User: What is the target, and where does the binder sit?

Advisor: It is the BRCT domain of DNA ligase from Streptococcus pneumoniae. The site is mostly loops, with hydrophobic and charged side chains, plus parts of a strand and a helix. All structures and outcomes here are computed, not measured.

User: Here is the target: VADAALSGLTVVLTGKLERLKRSEAKSKLESLGAKVTGSISKKTDLVVVGADAGSKLQKAQELGIQVRDEAWLESL

And the starting nanobody, numbered sequentially along its chain: EVQLVESGGGLVEAGGSLRLSCVASGLTVSTANMAWFRQVPGQEREFVSHISARLRLTYYADSVKGRFTISRDNAKNAMYLQMNELKPDDTAVYYCAATRRDDYIGRRESLFSFWGQGTQVTVSS

Binder R56, in CDR2, makes a backbone hydrogen bond to target R68, despite their like charges. L111, in CDR3, grazes target D3. Does R56→W/L111→T favour predicted binding or disfavour it?

Advisor: It disfavours it, so the start remains the incumbent, the best design so far. No reliable pose emerges. Tryptophan may be too bulky here, though either substitution could be responsible.

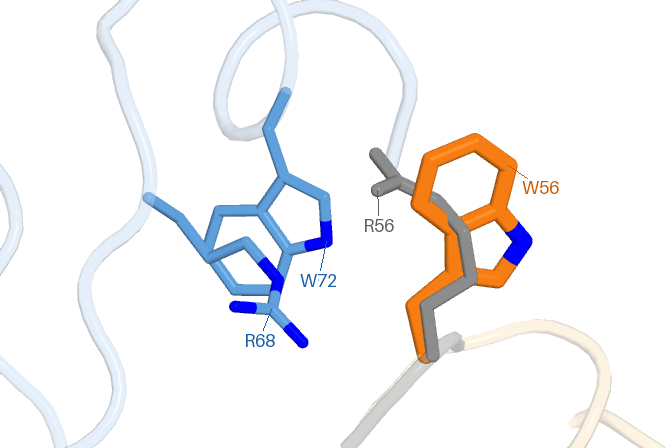
R56→W beside target R68 and W72, with old side chains gray, new ones orange and target residues blue. These views use one predicted model apiece and draw its polar contacts as dashes; the text goes by what most predictions agree on, which may be fewer bonds.

User: Binder I105 brushes target A4 through S7, and L111 brushes D3. True or false: I105→W/L111→T weakens predicted binding.

Advisor: False; it barely shifts, and the incumbent stays. W105 rests against target A5, while T111 makes no lasting contact. Tolerance of T111 here casts suspicion on W56 earlier.

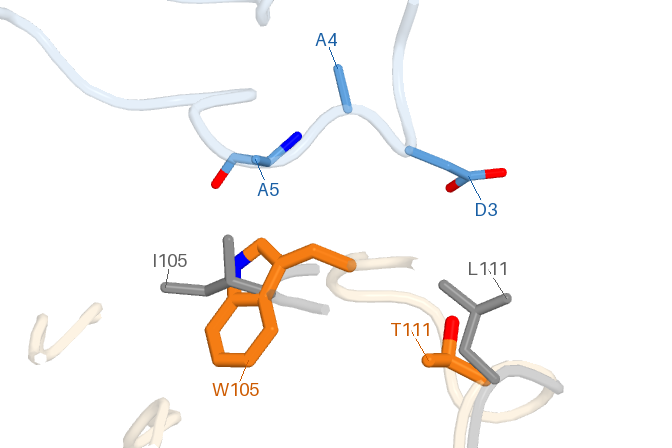
I105→W/L111→T near target D3, A4 and A5, with the old binder overlaid on the new pose.

User: Binder T58 makes a backbone hydrogen bond to target Q66, and Y104 lies against target D3 and A4. Does T58→L/Y104→D hold the target more firmly?

Advisor: No, about as firmly in the prediction, so neither is kept. L58 retains the bond and packs against target Q66, but binder L57 loses that packing and D104 disengages. Gains and losses may cancel.

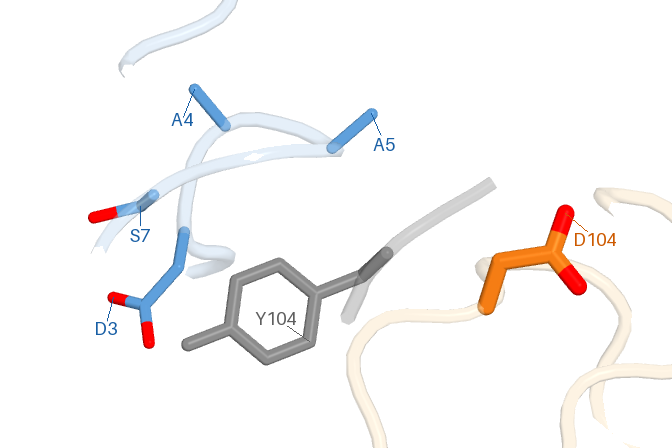
Y104→D near target D3, A4, A5 and S7.

User: Binder L57 nestles among target L46, Q66, R68 and W72. R56 and T58 bond to target R68 and Q66, and R101 skims D3. What does R56→Y/L57→Y/T58→H/R101→Y do to affinity?

Advisor: It sharply reduces predicted affinity, leaving no trustworthy pose. Three adjacent rings may crowd this surface, but no single substitution can be blamed.

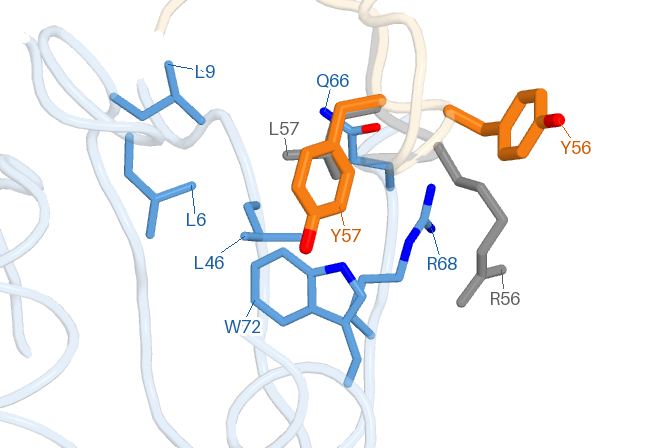
L57→Y and R56→Y overlaid on the earlier pose, near target L46, Q66, R68 and W72.

User: Besides L57 in that pocket, binder Y59 touches target L9, D103 grazes A5, and Y104 meets D3 and A4. How does L57→K/Y59→L/D103→Y/Y104→K change binding?

Advisor: It badly erodes predicted binding, and the pose becomes uncertain. One plausible cause is lysine's charge in a largely hydrophobic pocket beside target R68.

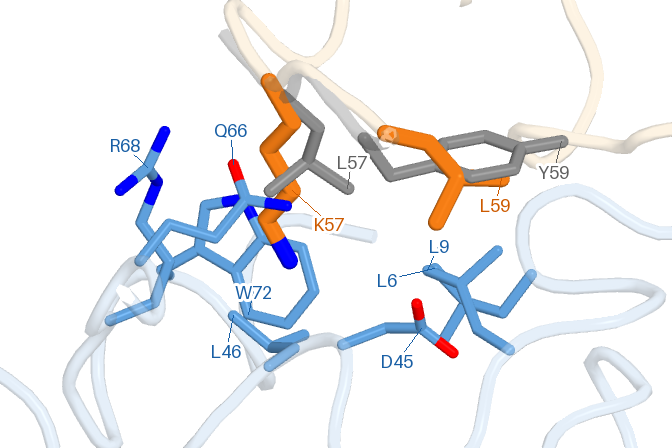
L57→K and Y59→L overlaid on the earlier pose, near target L9, L46, R68 and W72.

User: With binder Y59 against target L9, does Y59→V alone favour binding or disfavour it?

Advisor: It favours predicted binding and becomes the incumbent. V59 still meets target L9, and binder framework residue K65 gains a hydrogen bond to target K43's backbone. The smaller side chain may let the framework settle closer.

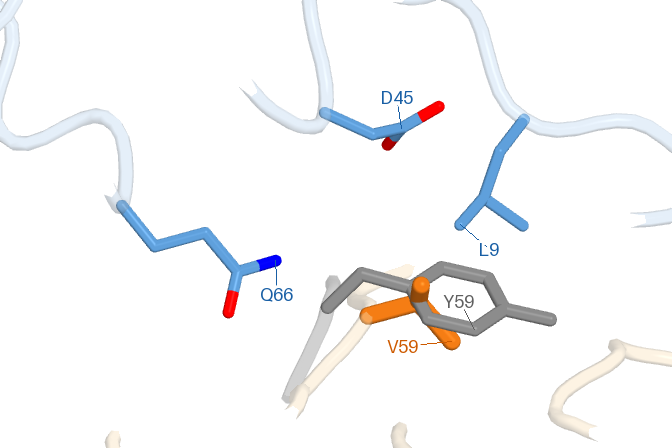
Y59→V near target L9, D45 and Q66.

User: Binder N33 and D102 have no stable target contacts, T58 bonds to target Q66, and Y104 now leans on target A5. True or false: N33→S/T58→H/D102→Q/Y104→S weakens predicted binding.

Advisor: False, it strengthens, and all four carry forward. H58 keeps the backbone bond to target Q66, adding another hydrogen bond and packing. S104 bonds to target A4's backbone, binder V59 reaches target D45, and S33 and Q102 remain unengaged. Histidine's polar ring plausibly suits glutamine, but its contribution is not isolated.

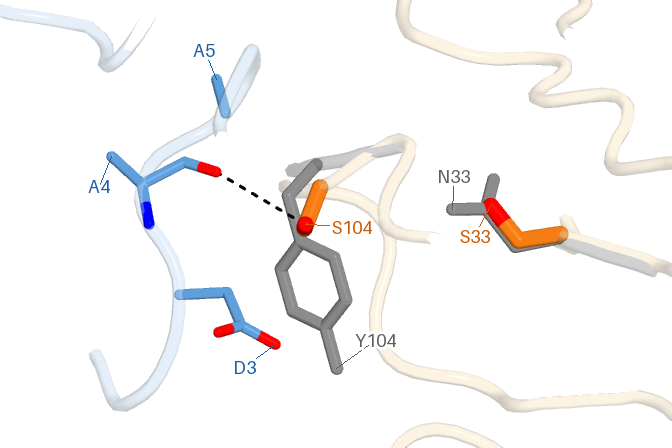
Y104→S and N33→S, with target D3, A4 and A5.

User: Binder L57 fills its pocket, while I105 now shares a backbone hydrogen bond with target A5 and touches L9. Does L57→P/I105→G hold the target more firmly?

Advisor: No, far less firmly by prediction, with no dependable pose. Proline could distort CDR2's bonded backbone, while glycine removes the side chain that meets target L9.

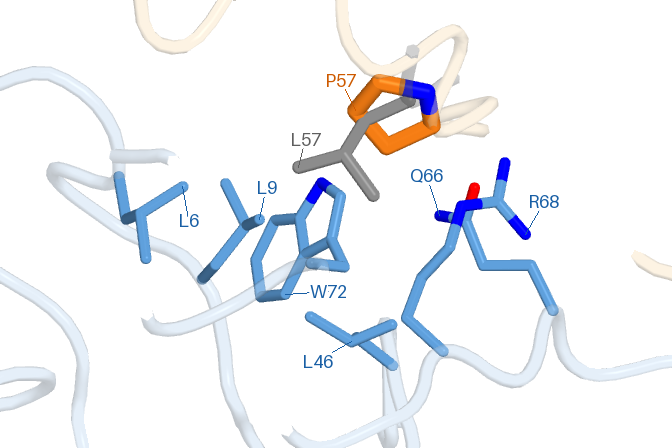
L57→P overlaid on the earlier pose, near target L46, Q66, R68 and W72.

User: Binder R54 has no steady partner, R56 bonds to target R68, H58 engages Q66, and D103 skims A4 and A5. What does R54→S/R56→G/H58→T/D103→Y do to affinity?

Advisor: Predicted affinity drops steeply. The backbone bonds at 56 and 58 survive, S54 stays unengaged and Y103 only grazes target A5. However, the extra contacts with target Q66 vanish, as does binder V59's packing on target D45. Those losses, or glycine's flexibility, could explain it.

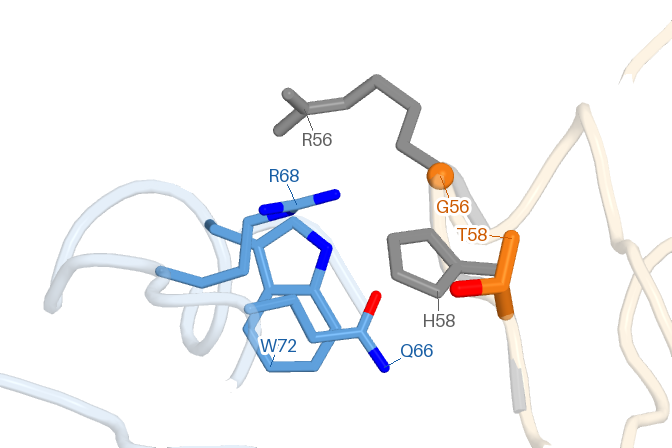
R56→G and H58→T near target Q66, R68 and W72.

User: Binder R100 makes no persistent target contact. How does R100→V change binding?

Advisor: It leaves predicted binding as is and is not adopted. Valine finds no partner either, suggesting this position matters little to the interface.

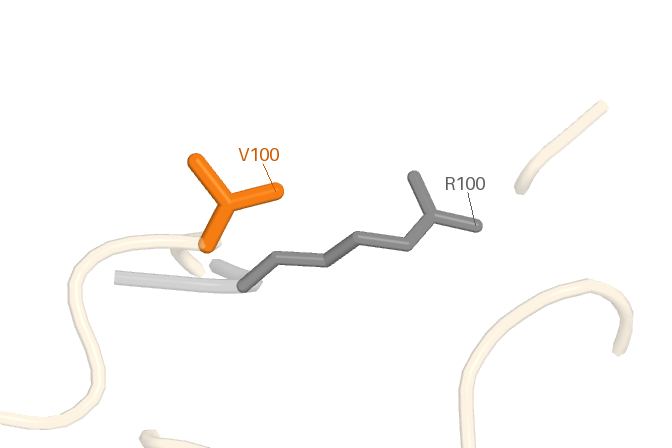
R100→V, with no target residue close enough to draw.

User: Binder H58 bonds to and packs against target Q66, and S104 bonds to target A4's backbone. Does H58→L/S104→D favour binding or disfavour it?

Advisor: It strongly disfavours predicted binding, and no convincing pose remains. Leucine cannot hydrogen-bond through its side chain, and aspartate may repel target D3. Yet the starting design tolerates this same pair, so context apparently matters.

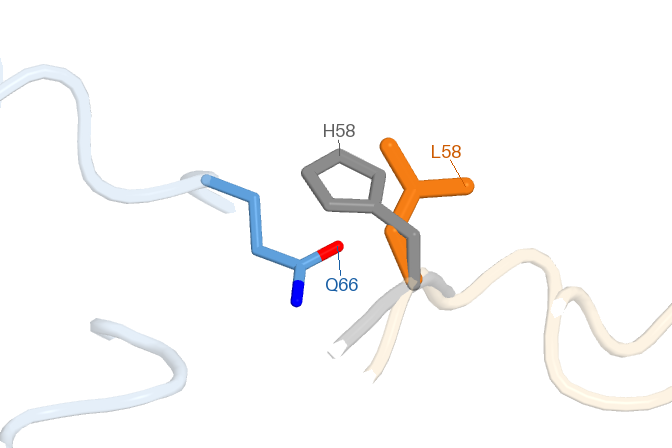
H58→L beside target Q66.

User: Binder S104 has that bond to target A4, and G106 brushes target S7. True or false: S104→I/G106→Q weakens predicted binding.

Advisor: False, it strengthens, giving a new incumbent. I104 trades the bond for packing against target D3, while Q106 only skims D3, A4 and S7. Isoleucine's added surface seems the likelier contributor.

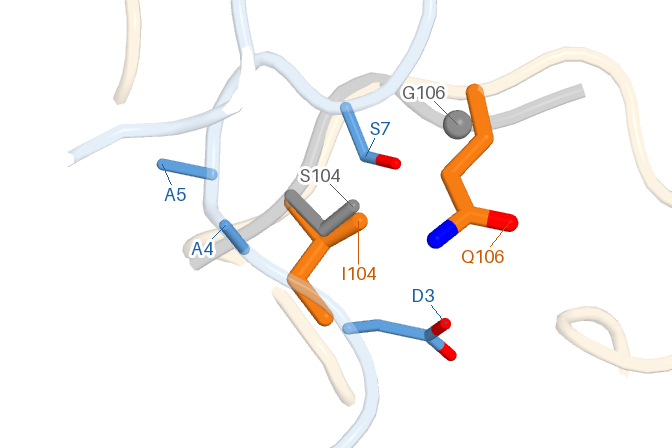
S104→I/G106→Q near target D3, A4, A5 and S7.

User: With binder I104 against target D3, does reverting it, I104→S, hold the target more firmly?

Advisor: No, less firmly in the model, so I104 stays. Serine touches target D3 and A5, but binder R107 swaps its salt bridge with target D45 for contacts with S7 and G8. Binder V59 also loses target D45, and binder K65 its bond to target K42. Isoleucine may help position the wider interface.

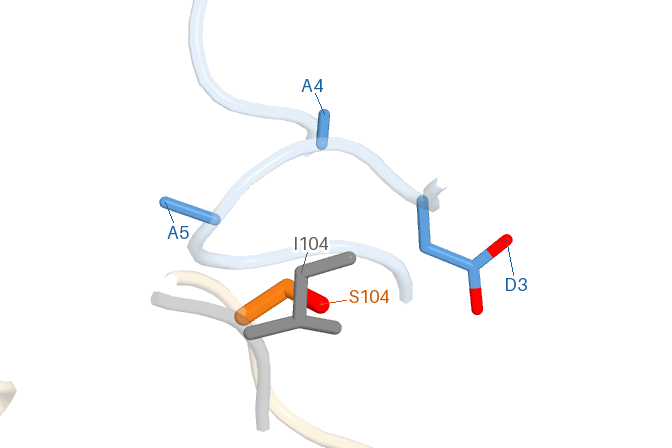
I104→S near target D3, A4 and A5.

User: Binder L55 makes a backbone hydrogen bond to target W72. What does L55→H do to affinity?

Advisor: It greatly reduces predicted affinity and leaves the pose unresolved. A polar ring probably fits poorly in these hydrophobic surroundings.

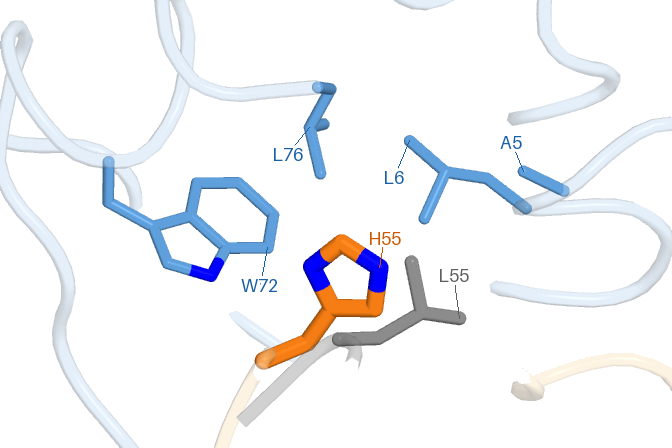
L55→H near target A5, L6, W72 and L76.

User: Binder R56 bonds to target R68 and L57 occupies its pocket, while D103 grazes target A5 and Q106 grazes D3, A4 and S7. How does R56→M/L57→I/D103→E/Q106→E change binding?

Advisor: It severely erodes predicted binding, with no credible pose. Isoleucine's branching may misfit the pocket, or added negative charge may repel target D3. The causes cannot be separated.

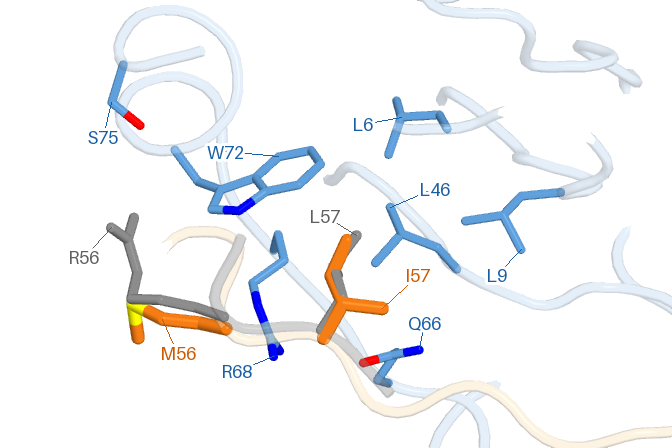
L57→I and R56→M overlaid on the earlier pose, near target L46, Q66, R68 and W72.

User: Returning to binder L55 and its bond to target W72, does L55→I favour binding or disfavour it?

Advisor: It disfavours predicted binding, though less than histidine does. I55 keeps the bond and adds packing against target A5, so the contacts do not explain the decline. Leucine's shape may matter as well as its hydrophobicity.

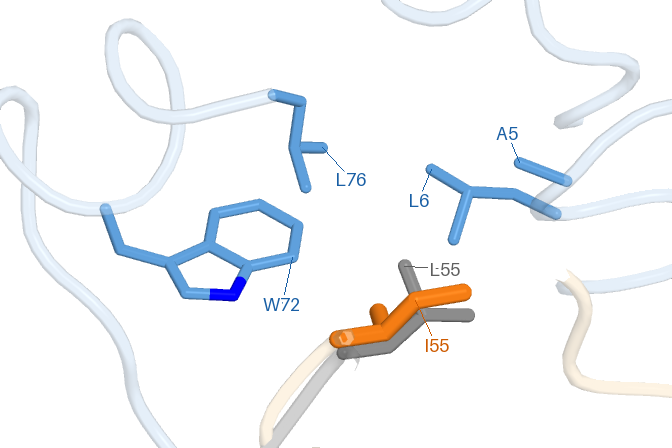
L55→I near target A5, L6, W72 and L76.

User: Binder Q106 lightly touches target D3, A4 and S7. True or false: Q106→G weakens predicted binding.

Advisor: False; it hardly moves, and the incumbent stands. Glycine skims target S7 and L9, while binder I104 and I105 gain packing on target A4 and L6. This supports crediting I104 for the earlier paired gain.

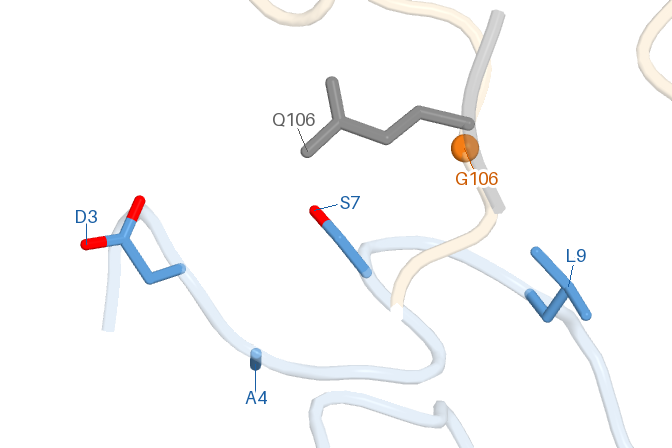
Q106→G near target D3, A4, S7 and L9.

User: Which design is best overall?

Advisor: The one carrying N33→S/T58→H/Y59→V/D102→Q/Y104→I/G106→Q. Its predicted binding is far better than the start's, with moderate confidence in the interface.

Its sequence is: EVQLVESGGGLVEAGGSLRLSCVASGLTVSTASMAWFRQVPGQEREFVSHISARLRLHVYADSVKGRFTISRDNAKNAMYLQMNELKPDDTAVYYCAATRRQDIIQRRESLFSFWGQGTQVTVSS

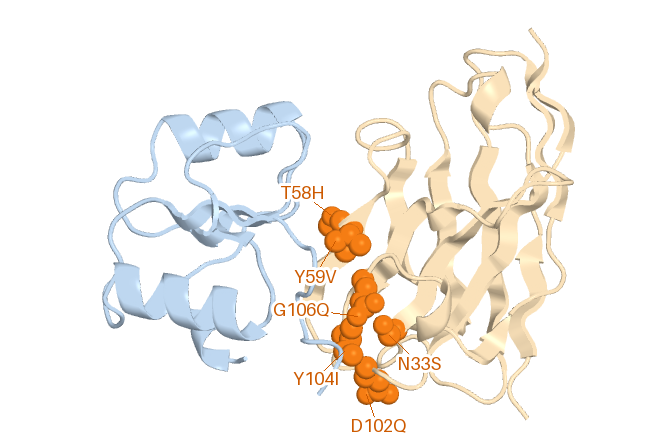
The final complex, target pale blue and binder pale orange, with side chains that differ from the start as orange spheres.

User: What does this target want from a binder?

Advisor: The predictions favour a CDR2 whose backbone bonds to target W72, R68 and Q66. They prefer leucine at binder 55, compact valine at 59 against target L9 and D45, and probably histidine at 58 against target Q66. R56 and the pocket-filling L57 look worth keeping: every design changing either fares worse, although always alongside other substitutions.

In CDR3, they favour isoleucine over serine at 104, beside target D3, with binder I105 meeting target A5 and L9. Charges pair at the edge: binder K65 and R107 with target D45, and binder D62 with target K43. Binder positions 100 and 106 tolerate the lone swaps tried.

The predictions argue against histidine or isoleucine at 55 and, more tentatively, against bulky aromatics or glycine at 56 and any reshaping of 57.